# A minibinder for the plasmid pRiA4b ORF-3 family protein

Our target is the plasmid pRiA4b ORF-3 family protein.

Target sequence: MDNPDKFRKIARARETPPEVAKMITEMLDLVDIMPKRPKSKNVPTENKERNFATYEIRTKLRGFRPSIWRRFIISGNSSVETLERAILYMFNVDWDHMYDLYNPETDVRYEHQRNIDAMSEWDPRDSVNSEEAKVSAFNVGDKLLLSYDYGDGWEFEVNIKKIDTTKEPPKYPHIISGKGLGIIDDIGGVWSLEDYYNTPEDEMDPELLDWTGGEKIDLDEFDKDELNEDLKHL

Starting binder: SDKEELRKLIMIFVINLRDGNMTKLKMLADWMYKNADKMIAEEKQEKAKEILAKLANPKFKVSFESIAELKDVLLG

In silico complex, binder last:
Amino acid sequence: MDNPDKFRKIARARETPPEVAKMITEMLDLVDIMPKRPKSKNVPTENKERNFATYEIRTKLRGFRPSIWRRFIISGNSSVETLERAILYMFNVDWDHMYDLYNPETDVRYEHQRNIDAMSEWDPRDSVNSEEAKVSAFNVGDKLLLSYDYGDGWEFEVNIKKIDTTKEPPKYPHIISGKGLGIIDDIGGVWSLEDYYNTPEDEMDPELLDWTGGEKIDLDEFDKDELNEDLKHL
Amino acid sequence: SDKEELRKLIMIFVINLRDGNMTKLKMLADWMYKNADKMIAEEKQEKAKEILAKLANPKFKVSFESIAELKDVLLG
Repeated sequence: MDNPDKFRKIARARETPPEVAKMITEMLDLVDIMPKRPKSKNVPTENKERNFATYEIRTKLRGFRPSIWRRFIISGNSSVETLERAILYMFNVDWDHMYDLYNPETDVRYEHQRNIDAMSEWDPRDSVNSEEAKVSAFNVGDKLLLSYDYGDGWEFEVNIKKIDTTKEPPKYPHIISGKGLGIIDDIGGVWSLEDYYNTPEDEMDPELLDWTGGEKIDLDEFDKDELNEDLKHL
Repeated sequence: SDKEELRKLIMIFVINLRDGNMTKLKMLADWMYKNADKMIAEEKQEKAKEILAKLANPKFKVSFESIAELKDVLLG
């Protein structure tokens, strides 16, 4: 019979720093008690009465000051994937990294099937294919979290503010108002973005300045009309 | 079995990546690197250590693909 505690013994060896030994042991203990079977996903992926409704949504980059945010409308019939891609585009993202949308009230995670396929055997958390769920599944007051680039850890608050069933919904996502440019992809996360924003151009690392095109990017810029034209082509 | 325990370690990498716990992820990678001769079959050690060193590097941007590469070496 194999020794099921071999790796725990290695972690507890005297040459292992105590904080490392504690961390490894606690994580192994946690994994041992995690459910092996997927949790039931009984949450509906749409609400047909709202498929032709207009959703008004507020989004904000988490952890950054001054606030970068959007207020926009989208059809309830849009896929959750379309919602995710639209938000990321509104925040200056071209979808180069993985992303998911999480509803903490239902414990449901929405992500593209390619993400699910890449990690399905090893991620014990269930996910819904974002292309097979609709915005109409969400309720007024839902507070969702969109995560982009798990290494840099970009997070966007996504709040469902209003649902209007009295008018034909927009054909495309449409921004009503907003502030700020968005993120700089691959800069290293919100703390790096904040440092970038607060560093005068003449004090910047020349390599960073060259990497961003030779000038400091204006994070206060917001061109609603250009973004709205681009959103027609998602 | 060693394979079952290695599967648990891969699961821990995935969980910490999804949760944004890069400190824990990199500590796990460094610990495995330092103990590879005790944990990993000899024929897999060179490639596994190469990947673990990348994962432990503070400047390396971890992805699901980099964890999958480690999984394939260890369990393939």

All the structures and binding outcomes I describe are computed, and none has been measured.

## Helices 1 and 2

We begin with S1N/K8R/L28A, whose predicted grip on the target loosens sharply. In the starting binder, S1 hydrogen-bonds through backbone to target D2. K8, on helix 1, lies against target V31 and forms a salt bridge with target D32, while L28, on helix 2, rests on target I24.

The mutant has no reliable placement, so I have no new contacts to compare. Alanine may leave a hydrophobic gap, but any of the edits could be responsible. The starting binder remains the template, meaning the best design so far, on which each mutant is built.

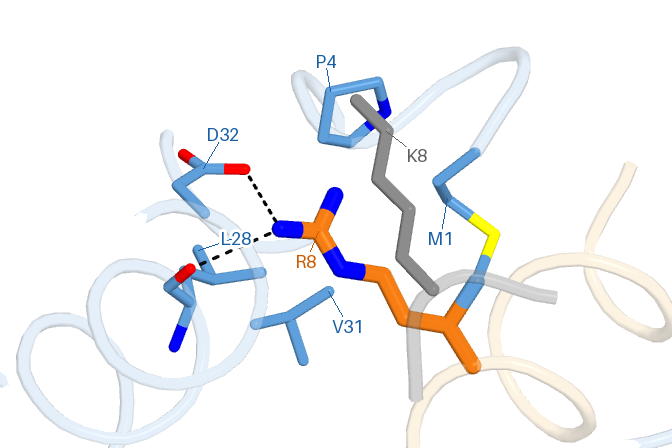
K8R near target L28, V31 and D32, with the old side chain in gray, the new one in orange and target residues in blue. Here and below, any dashes link polar atoms that lie close in one sampled model; only those that persist from model to model count as bonds in the text.

Next is E5W/D19Y/K38Y, which I see as a loss for predicted binding. Binder E5 sits against target F7, which the tryptophan only grazes despite its size. Binder D19 trades its salt bridge with target R125 for a hydrogen bond. At binder position 38, tyrosine lies on target I10 but gives up a salt bridge to target E15 and a backbone hydrogen bond to target K6. I suspect the rings repay too little for the lost charge pairs.

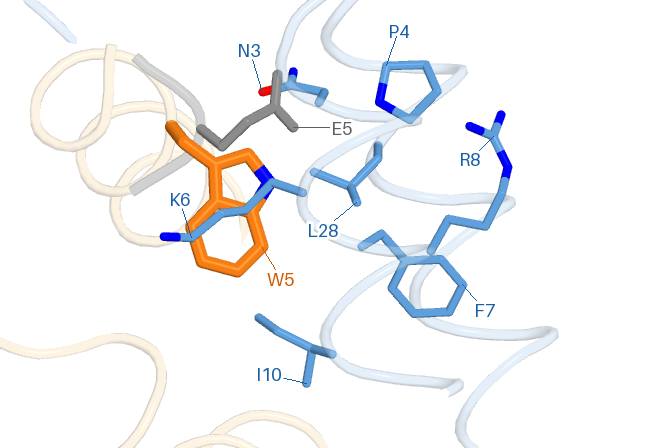
E5W among target residues including N3, F7 and L28.

The R18Y/M27Q mutant shows greatly reduced binding in the prediction. On helix 1, binder R18 pairs with target E111 and D123 and leans on target Y150. On helix 2, binder M27 covers target V20 and M23. One edit removes a charge from an acidic patch, and the other brings a polar amide to a greasy surface. Either might explain why no convincing complex emerges.

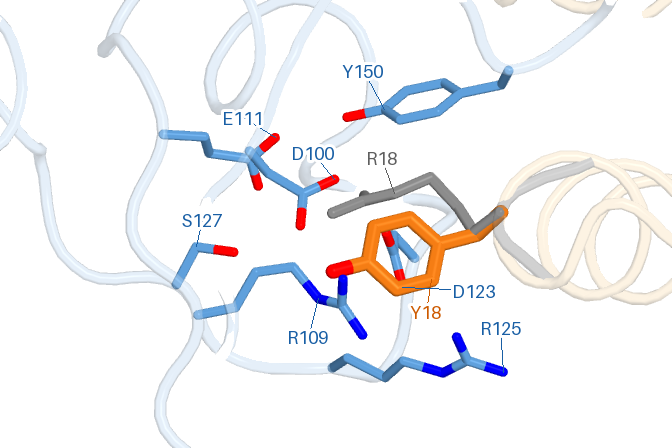
R18Y, laid onto the template's pose, near target E111, D123 and Y150.

Now take M27H alone: its modelled grip also loosens greatly, with no dependable bound position. Histidine is more rigid and polar than methionine, and probably fits poorly over target V20 and M23. This time we can pin the effect on binder position 27.

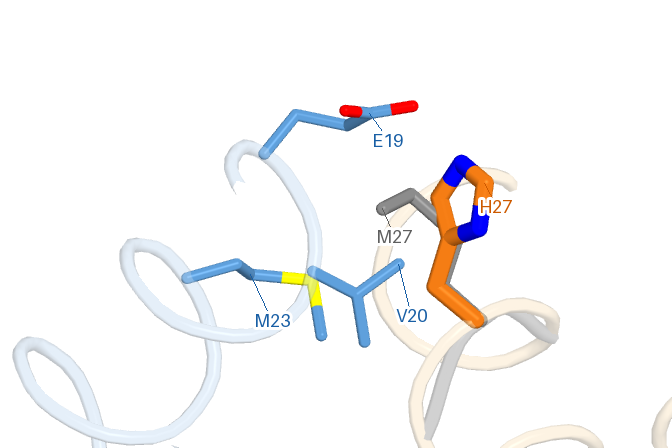
M27H, laid onto the template's pose, beside target E19, V20 and M23.

The way I see it, L6F/L28V/M39I is a gain for predicted binding. Binder position 6 keeps its contact with target F7, now ring against ring. Binder position 28 shifts from target I24 to M23, and I39 reaches target I10 as well as the F7 that methionine touched. Along helix 1, binder K8, M11 and I15 pick up target L28, V31 and D123, respectively.

That suggests a snugger seating of both helices, though I cannot credit any single edit. All three go into the template.

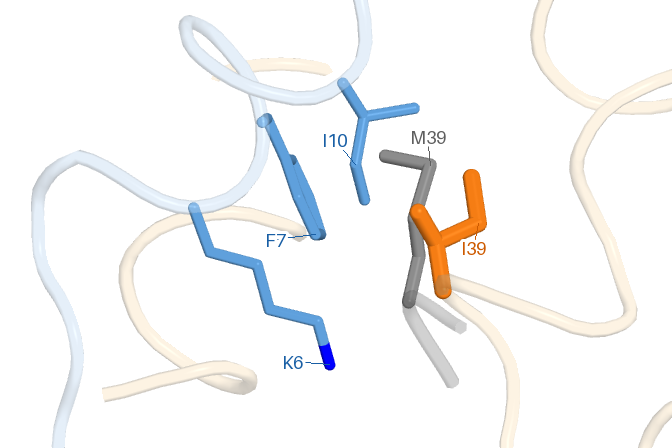
M39I beside target K6, F7 and I10.

The F6Y mutant shows essentially unchanged binding in the prediction. Either ring lies against target F7, so the added hydroxyl seems to be tolerated. Binder K8 slips off target L28, and binder I12 off target V31, at no evident cost. The template keeps F6.

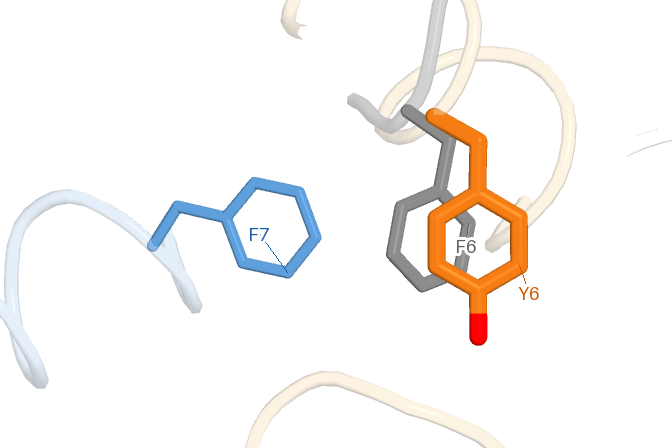
F6Y next to target F7.

With K24V/V28L, the predicted grip tightens. Binder position 24 touches target M23 both before and after. The restored leucine at binder position 28 only skims target M23 and I24, whereas valine sat against M23. Farther off, binder F64 gains contact with target M98. The local contacts do not really explain this improvement, but both edits are carried forward.

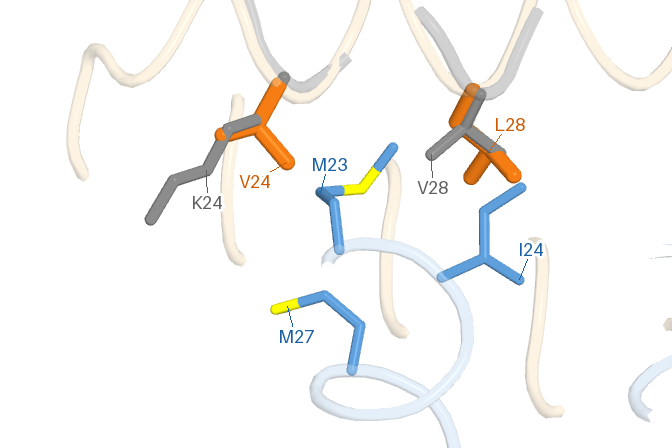
K24V and V28L facing target M23, I24 and M27.

## The charged patch and the hydrophobic face

I read D19Q as a loss for predicted binding. Binder D19, on helix 1, forms a salt bridge with target R125, and glutamine hardly reaches that arginine. Since glutamine can still hydrogen-bond, I infer that the negative charge is what counts. That also fits the earlier mutant with tyrosine here. D19 stays.

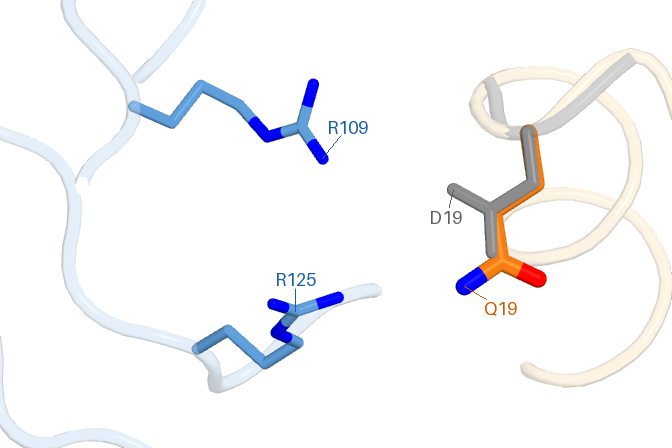
D19Q near target R109 and R125.

The R18K/I39K mutant shows much weaker computed binding. In the template, binder R18 bridges to target D100, E111 and D123 and lies against target M119 and Y150. Lysine keeps the charge but lacks arginine's broad, flat head, which can engage several partners at once. Meanwhile, I39K puts a charge where isoleucine met target F7 and I10. Both edits are plausible culprits, and the mutant cannot be placed with confidence.

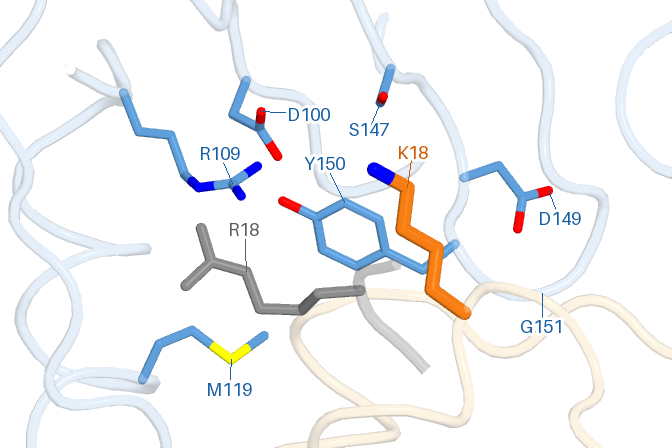
R18K, laid onto the template's pose, near target D100, R109, M119 and Y150.

With W31L, the expected grip loosens dramatically. Binder W31 spreads from helix 2 across target F7, I10, A11, V20 and I24. Leucine is hydrophobic too, yet the mutant finds no trustworthy pose. This hollow probably needs the size and flat shape of the indole ring.

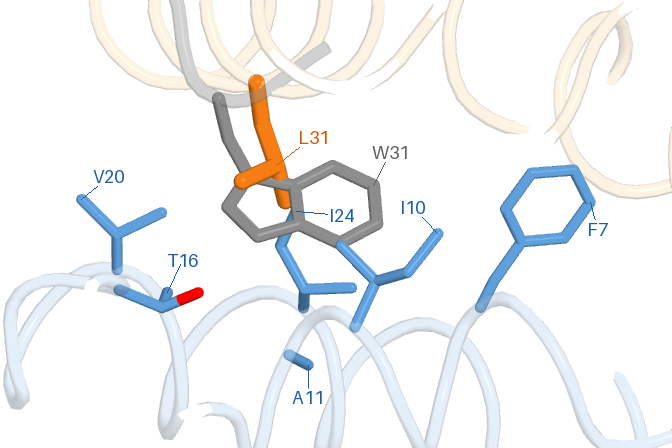
W31L amid target F7, I10, A11, V20 and I24.

To my eye, L17Y/K38E is a non-event for predicted binding. Tyrosine at binder position 17 keeps target Y150 and adds target M119. Glutamate at binder position 38 loses the salt bridge to target E15, but stays on target I10 and makes a backbone hydrogen bond to target K6. Elsewhere, binder I39 leaves target I10, and binder F64 leaves target W122. The edits may each be harmless, or they may cancel. Neither is kept.

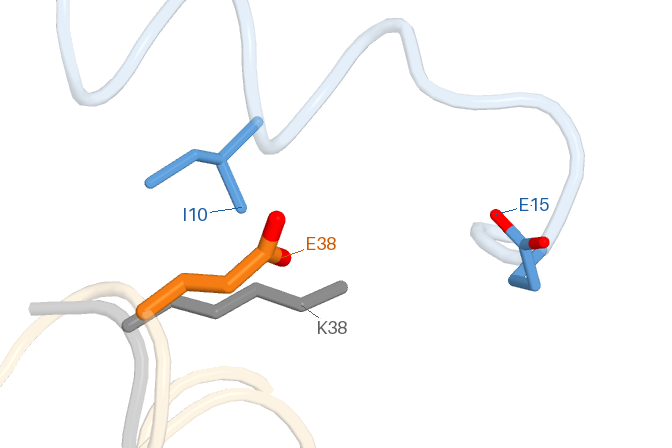
K38E beside target I10 and E15.

The F13L/V24K mutant shows about the same modelled binding as the template. Binder position 13 has no lasting target contact with either side chain, and lysine at binder position 24 touches target M23 as valine does. This makes me wary of crediting V24 alone for the earlier gain. The template stands.

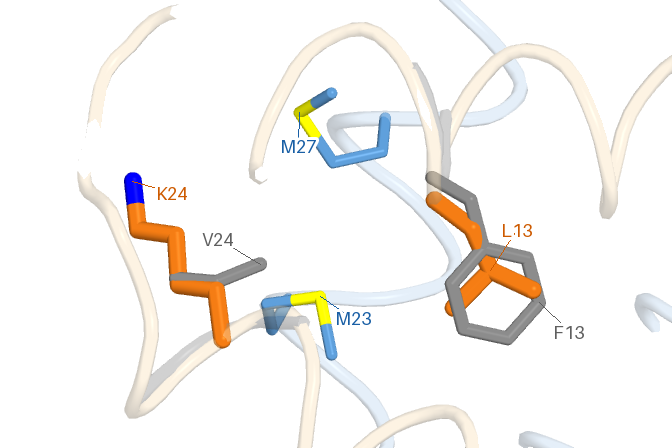
V24K and F13L, with target M23 and M27.

## Along helix 1

For I12V/I15G, the predicted grip loosens a great deal. Binder I12 spans target M27, L28 and V31, of which valine retains only M27. Binder I15 rests on target M34 and D123, while glycine loses both and merely brushes target R125. Binder M27 also comes away from target V20. Both edits remove hydrophobic bulk, and glycine may destabilize the helix as well.

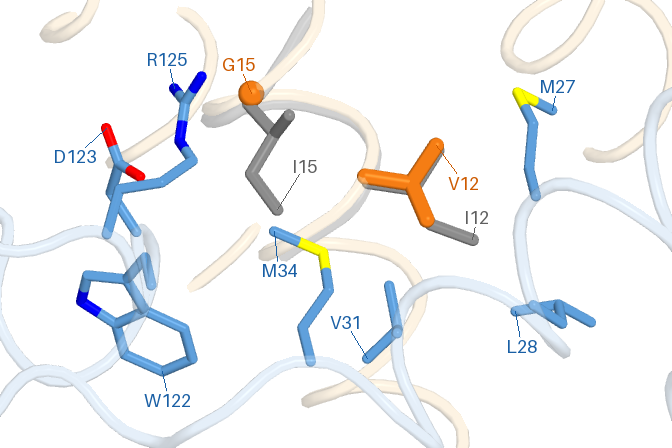
I12V and I15G opposite target M27, L28, V31, M34 and D123.

As I see it, R7Q/I12M/M22Y is a heavy loss for computed binding. Binder R7 pairs with target E121 and lies along target W122, and glutamine holds neither. Methionine at binder position 12 keeps target M27 and L28 but misses V31.

Binder Y22 does settle on target Y150 and hydrogen-bond to its backbone, where methionine scarcely touched. However, binder F64 and L75 both lose target W122. My guess is that uncovering this tryptophan contributes to the loss, although the edits are not separated.

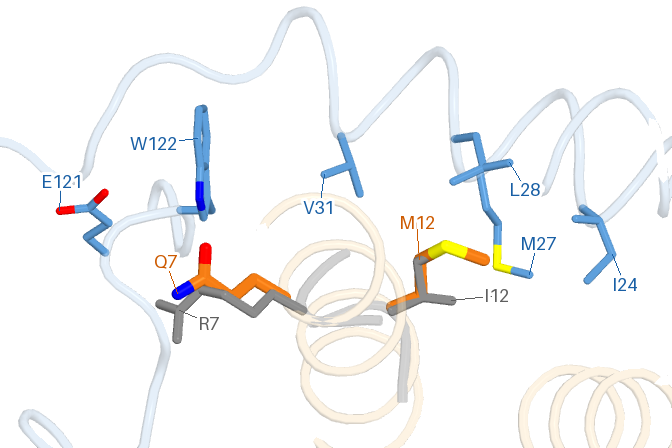
I12M and R7Q, with target M27, L28, V31, E121 and W122.

The D2S/L9F/I15V mutant shows sharply reduced binding in the prediction. Binder D2 makes a hydrogen bond to target N3 and a salt bridge to target K6, and serine gives up both. Phenylalanine at binder position 9 keeps target F7 and adds target L28. Valine at binder position 15 holds target M34 but loses D123. Binder R18 also ends up near target R125, a like charge. Lost pairing, shorter reach or crowding by the new ring could each play a part. We keep the template.

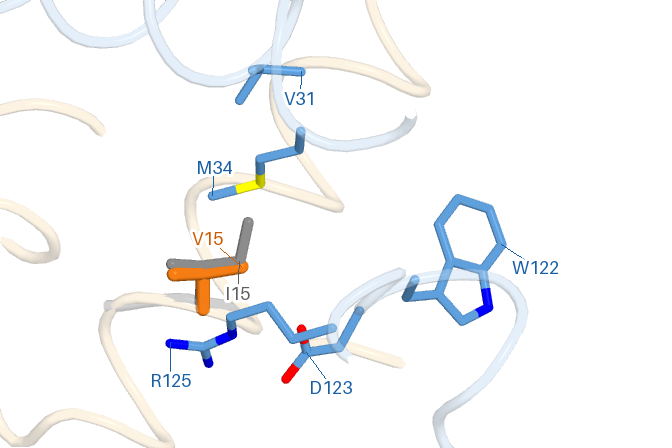
I15V near target M34, D123 and R125.

## The loop and helix 4

With K61L, the modelled grip loosens. From its loop, binder K61 reaches into an acidic cluster and forms salt bridges with target D149, D152 and D186. Leucine cannot make those and lies against target G188 instead, while binder F64 loses target A118 and W122. The cluster appears to want a positive partner, and K61 stays.

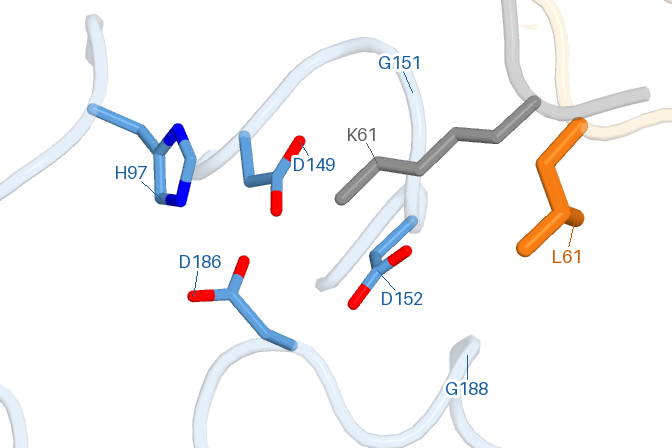
K61L among target D149, D152, D186 and G188.

The way I see it, A68M is a gain for predicted binding. Binder A68, on helix 4, makes no consistent contact with the target. Methionine reaches target W122, which binder R7, I10, V14, K71 and L75 also touch. A long, flexible, nonpolar side chain probably fills spare room beside the ring. This edit joins the template.

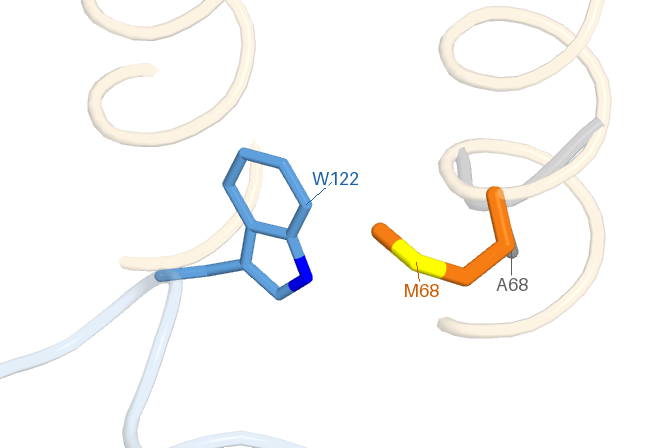
A68M beside target W122.

## The whole interface

The A68M mutant is the best of the series, predicted to bind far better than the starting binder. It carries L6F/K24V/M39I/A68M, with binder position 28 back at its original leucine.

Final binder: SDKEEFRKLIMIFVINLRDGNMTVLKMLADWMYKNADKIIAEEKQEKAKEILAKLANPKFKVSFESIMELKDVLLG

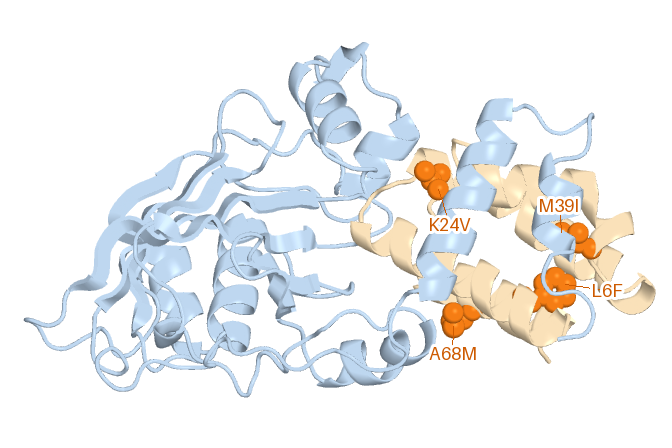
The final complex, with the target in pale blue, the binder in pale orange and side chains that differ from the start as orange spheres.

So what does this target want? On its hydrophobic helical face, the predictions favor a large aromatic at binder W31 and a flexible, nonpolar side chain at binder M27, each supported by a single edit. Combined edits also point to binder F6 and I39 against target F7, and to full-sized isoleucines at binder positions 12 and 15.

At the charged patches, they favor complementary partners: binder D19 for target R125, and binder K61 for the acidic cluster around target D152. Arginine at binder position 18 looks well suited to target E111 and D123, though it is never edited alone. Around target W122, they favor close cover, with methionine at binder position 68 joining R7, F64 and L75.

There seems to be some freedom at binder positions 13, 17, 24 and 38, and either phenylalanine or tyrosine serves at 6. What the predictions would have you avoid is shrinking the central hydrophobic side chains, making them polar, or neutralizing the charges that face target R125 and the acidic clusters.